User: The target is a DUF1990 domain-containing protein from Corynebacterium: MKTSPLSYPESLHGTSEDLLIGNAKASKGWQITDRKLVLGYGEECFQNAVQQLFSWEAHQHAGITVTESDSIVELKFWSIRSYCRVLKSHQGSRRAILIYGTLEKHVERGEEAFEITMADNDQVTAHIVAFSKPAKWWAKLANPVVRLVQLRITDKYLEGLKP

The starting antibody Fv, numbered sequentially along each chain, is: VH: QVQLVQSGAEVKKPGASVKVSCKAFGYTFTGYNIHWVRQAPGQGLEWVGWINGYKSKTNYAQKFQGRVTMTRDTSISTAYMELSRLRSDDTAVYYCAREDPETFDLPIWGQGTMVTVSS VL: DIQMTQSPSSVSASVGDRVTIACRASESIFKSLNWYQQRPGKAPQLLIYAASTLHSGVPSRFSGSGSGTDFTLTINSLQPEDFATYYCQQAVTIRYTFGGGTKLEIK

How does it sit on the target?

Reply: All structures and binding effects here are computed predictions, not measurements. The Fv lies along target residues 87 to 95, a strand, a turn and the start of the next strand. VL V92 and VH P101 pair their backbones with target S89 and R95, while VH F104, VL I94 and VL Y96 surround target H90. CDR-H2 reaches a nearby helix.

User: What about F to Y at VH position 104, with F to Q at VL position 30?

Reply: This variant is predicted to weaken binding greatly. VH F104 rests against target H90, G92 and R95, and VL F30 against target H13, G14 and L87. Added polarity may suit these patches poorly, but the variant cannot be placed reliably, and neither change is isolated.

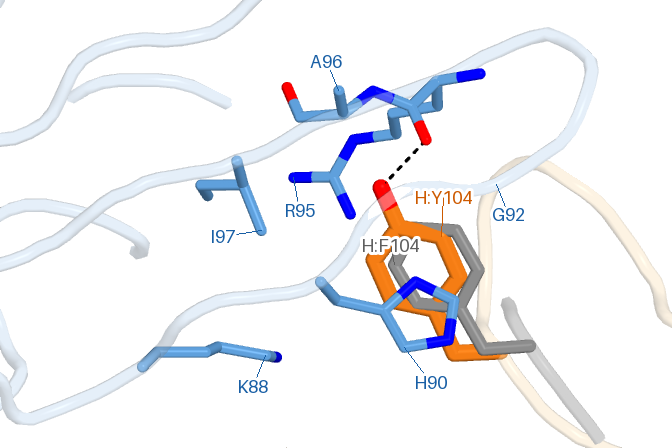
VH F to Y at position 104 is shown near target H90, G92 and R95, with the old side chain gray, the new one orange and target residues blue. In every panel, a dashed line is a polar contact in that particular model; the text counts only contacts that most of the models share.

User: And G to A at VH position 31, with E to H at VL position 27?

Reply: The pair is expected to reduce affinity sharply. The VH G31 backbone hydrogen-bonds to target S93, whereas VL E27 has no lasting contact. A methyl group might crowd CDR-H1, though without a dependable structure that is a guess.

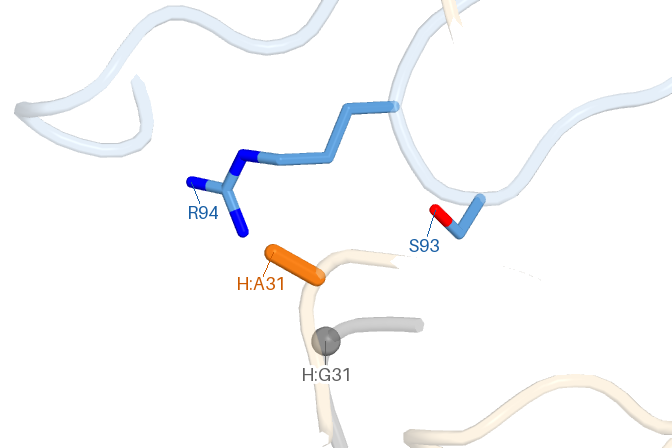
VH G to A at position 31 appears beside target S93 and R94.

User: What does Y to T at VH position 54 do?

Reply: It is expected to hurt. This CDR-H2 tyrosine lies against E43 and Q47 on the target helix. Threonine probably covers less of that surface, though its placement is uncertain.

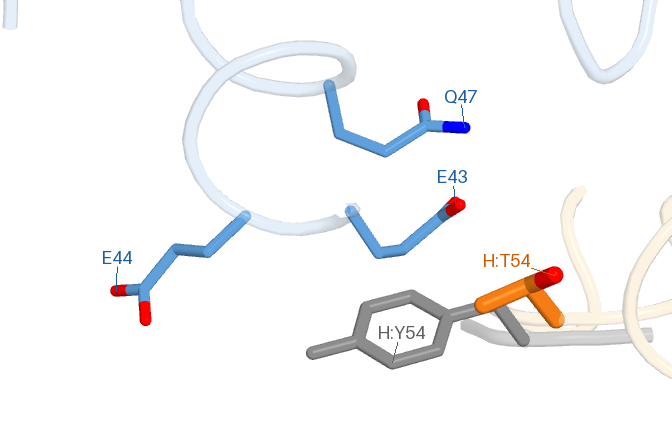
VH Y to T at position 54 is drawn with target E43, E44 and Q47.

User: How about F to I at VH position 104, with A to D at VL position 91?

Reply: Together they are predicted to impair binding. Both original residues meet target H90, the alanine only faintly. Losing the ring or introducing a charge nearby could be responsible; no reliable model settles it.

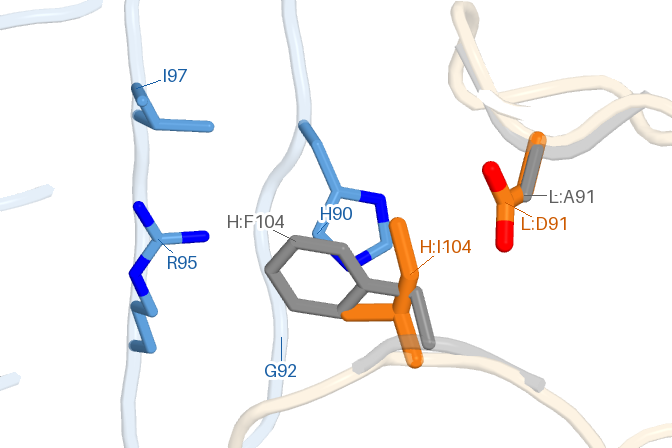
VH F to I at position 104 and VL A to D at position 91 appear with target H90, G92 and R95.

User: And F to A at VH position 104, with E to N at VL position 27?

Reply: This is expected to hurt badly, and the binding geometry is unresolved. Alanine cannot span target H90, G92 and R95 as phenylalanine does, a plausible cause, although the VL change may contribute.

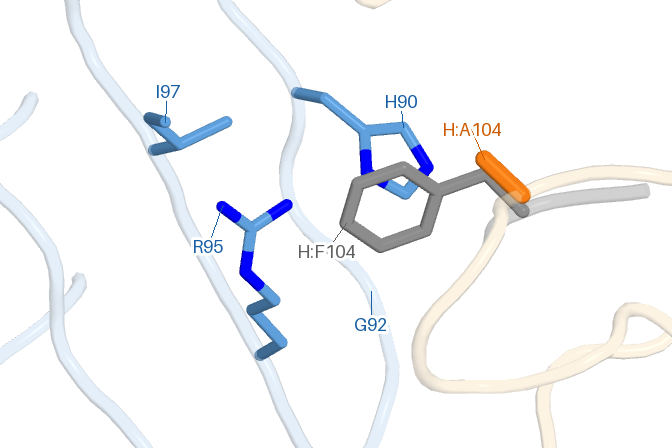
VH F to A at position 104 is shown among target H90, G92, R95 and I97.

User: What about Y to K at VH position 54?

Reply: Lysine is predicted to weaken binding severely, leaving no trustworthy placement despite the nearby target E43 and E44. Taken with threonine, this suggests that the helix favors a broad ring here and that opposite charge is no substitute.

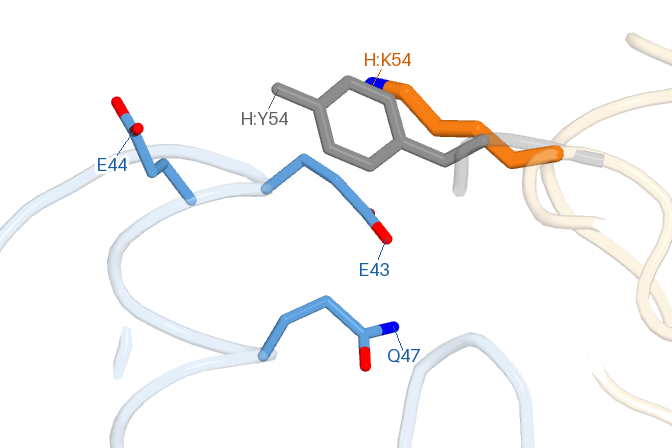
VH Y to K at position 54 appears beside target E43, E44 and Q47.

User: In VL, what about F to K at position 30 with Y to H at position 96?

Reply: The combination is expected to reduce affinity greatly. It removes both the ring beside target L87 and the tyrosine that presses on and hydrogen-bonds to target H90. Either loss could matter, and the new contacts are uncertain.

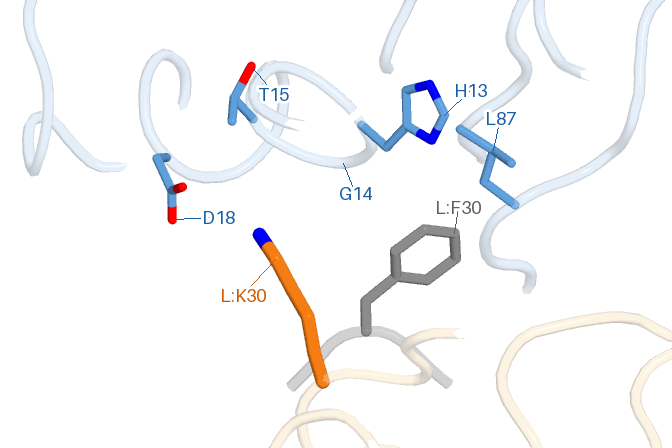
VL F to K at position 30 is drawn near target H13, G14 and L87.

User: And V to D at VL position 92?

Reply: It is predicted to impair binding severely. Valine leans on target K88 while its backbone pairs with target S89. Aspartate yields no convincing arrangement; the cost of stripping water from its charge may outweigh any attraction to the lysine.

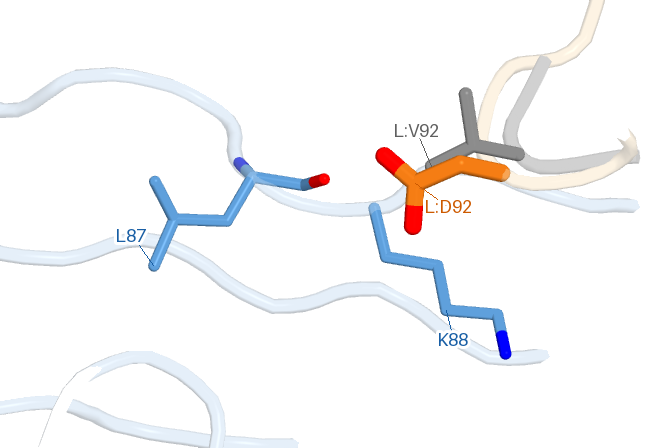
VL V to D at position 92 is shown with target L87 and K88.

User: What does T to M at VL position 93 do?

Reply: It is predicted to strengthen binding, and this variant replaces the start as the incumbent. Threonine only grazes target S89 and H90, whereas methionine lies along target V86 through S89. Its long, flexible side chain appears to fit the strand.

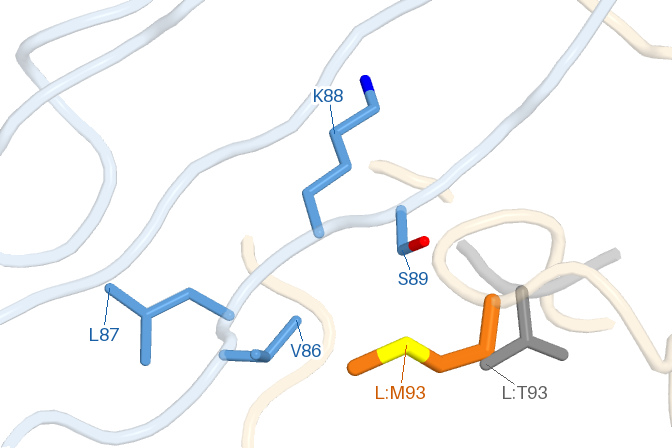
VL T to M at position 93 appears along target V86 through S89.

User: On that incumbent, what about S to Q at VL position 32?

Reply: This change is expected to hurt. The CDR-L1 serine hydrogen-bonds to target K88, while glutamine merely rests against it, perhaps being too long to align the bond.

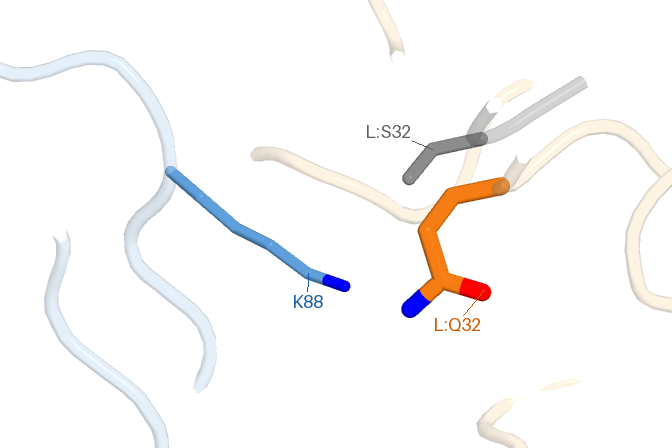
VL S to Q at position 32 is shown beside target K88.

User: And M to Y at VL position 93?

Reply: Tyrosine is predicted to weaken binding greatly. It reaches target S71 and V86 and hydrogen-bonds to the V86 backbone, but gives up L87, K88 and S89. Covering the strand seems to matter more than the added bond.

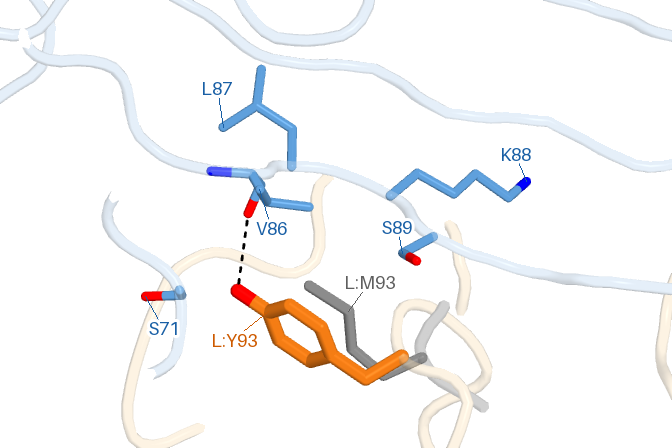
VL M to Y at position 93 is drawn with target S71 and V86 through S89.

User: How about E to Y at VH position 102?

Reply: It is expected to enhance affinity greatly, and joins VL M93 in the incumbent. Glutamate offers only a backbone hydrogen bond to target R95. Tyrosine keeps that, lies against target R94, and hydrogen-bonds to target D120 and the M118 backbone. Neighboring VH P101 gains a backbone bond to target R94. A ring with a polar tip plausibly suits this arginine and the polar groups beyond it.

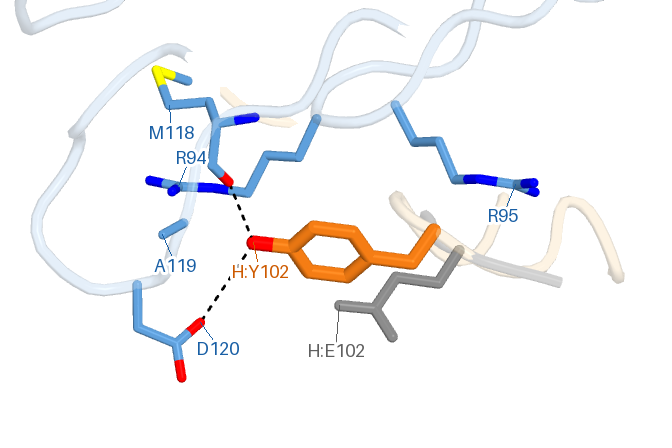
VH E to Y at position 102 appears with target R94, R95, M118 and D120.

User: What about P to A at VH position 101?

Reply: Predicted binding is about the same, so the incumbent stays. Alanine holds on to target R94 but loses S93 and R95, and VH G31 loses its bond to target S93. Gains elsewhere may compensate, including a hydrogen bond from VH N33 to target S93 and a salt bridge from VH K55 to target E44.

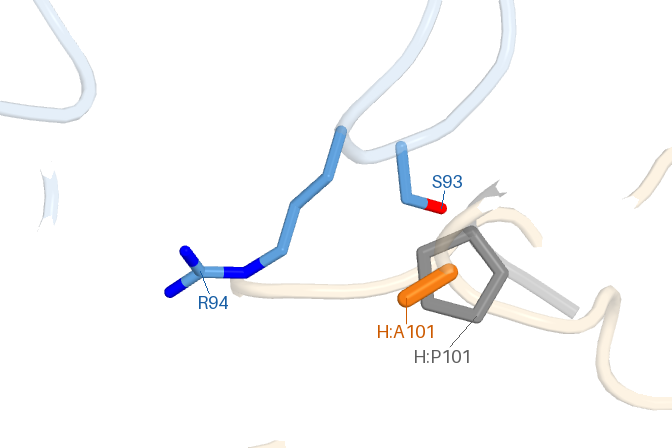
VH P to A at position 101 is shown beside target S93 and R94.

User: In VL, how about F to I at position 30 with V to N at position 92?

Reply: The pair is predicted to improve binding, and both enter the incumbent. Isoleucine keeps target G14 and L87 and trades H13 for K88. Asparagine preserves valine's contacts and adds a hydrogen bond to the target L87 backbone; unlike aspartate, it is neutral and can donate one. VH W50 and E99 also settle against target H90, and VL I94 against target Q91, while VH Y102 loses its bond to target D120. Neither change can take the credit alone.

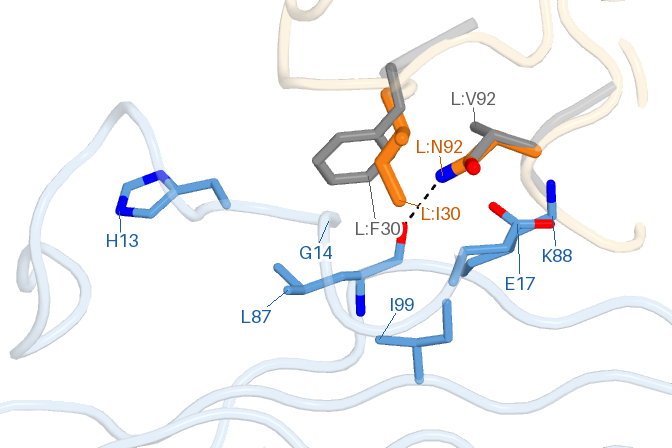
VL F to I at position 30 and V to N at position 92 appear with target G14, L87 and K88.

User: And Y to D at VH position 102?

Reply: Aspartate is expected to reduce affinity sharply. Only its backbone bond to target R95 remains, and VH W50 and E99 slip away from target H90. Like glutamate, it apparently cannot replace a ring against target R94.

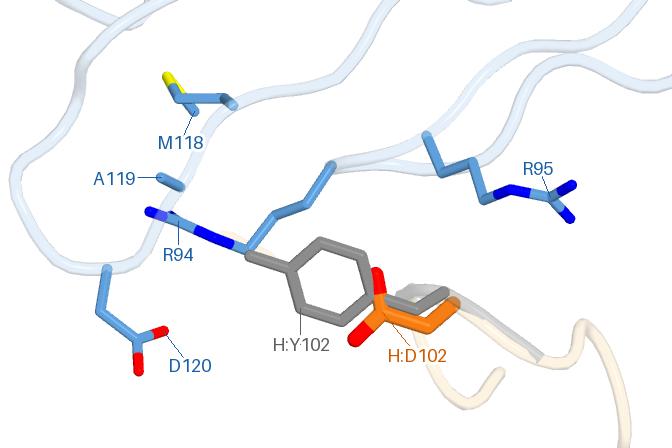
VH Y to D at position 102 is drawn with target R94, R95, M118 and D120.

User: What does K to S at VH position 55 do?

Reply: It is predicted to leave binding essentially unchanged, and the incumbent stays. Lysine forms a salt bridge with target E44 and touches Q47, while serine just brushes Q47. That bridge may add little, perhaps because water competes for it.

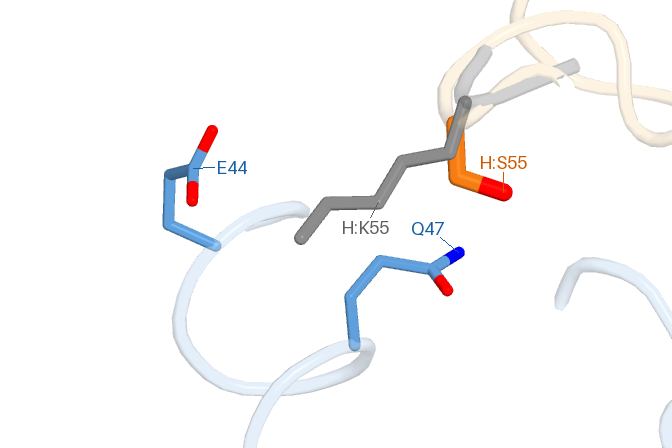
VH K to S at position 55 is shown near target E44 and Q47.

User: Which variant ranks highest overall?

Reply: The one carrying VH Y102 with VL I30, N92 and M93, which is predicted to bind far more strongly than the start, through a confidently modelled interface: VH: QVQLVQSGAEVKKPGASVKVSCKAFGYTFTGYNIHWVRQAPGQGLEWVGWINGYKSKTNYAQKFQGRVTMTRDTSISTAYMELSRLRSDDTAVYYCAREDPYTFDLPIWGQGTMVTVSS VL: DIQMTQSPSSVSASVGDRVTIACRASESIIKSLNWYQQRPGKAPQLLIYAASTLHSGVPSRFSGSGSGTDFTLTINSLQPEDFATYYCQQANMIRYTFGGGTKLEIK

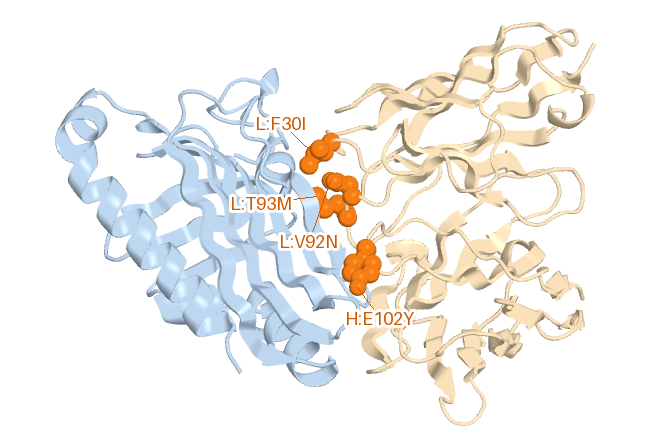
The whole final complex shows the target pale blue and the binder pale orange, with side chains that differ from the start as orange spheres.

User: What does this target want from a binder?

Reply: The predictions favor backbone pairing with target S89, R94 and R95, supported by close side-chain packing. That means tyrosine at VH 102 against target R94, tyrosine at VH 54 on the helix, flexible methionine at VL 93 along the strand, and small, hydrogen-bonding serine at VL 32. Paired changes, which are less conclusive, support hydrophobic I30 with neutral N92 in VL, and keeping aromatic VH F104 and VL Y96 around target H90.

VH 55 tolerates serine and VH 101 alanine. The predictions disfavor tyrosine at VL 93, acids at VH 102 or VL 92, and lysine at VH 54: a nearby opposite charge is not expected to make up for lost packing.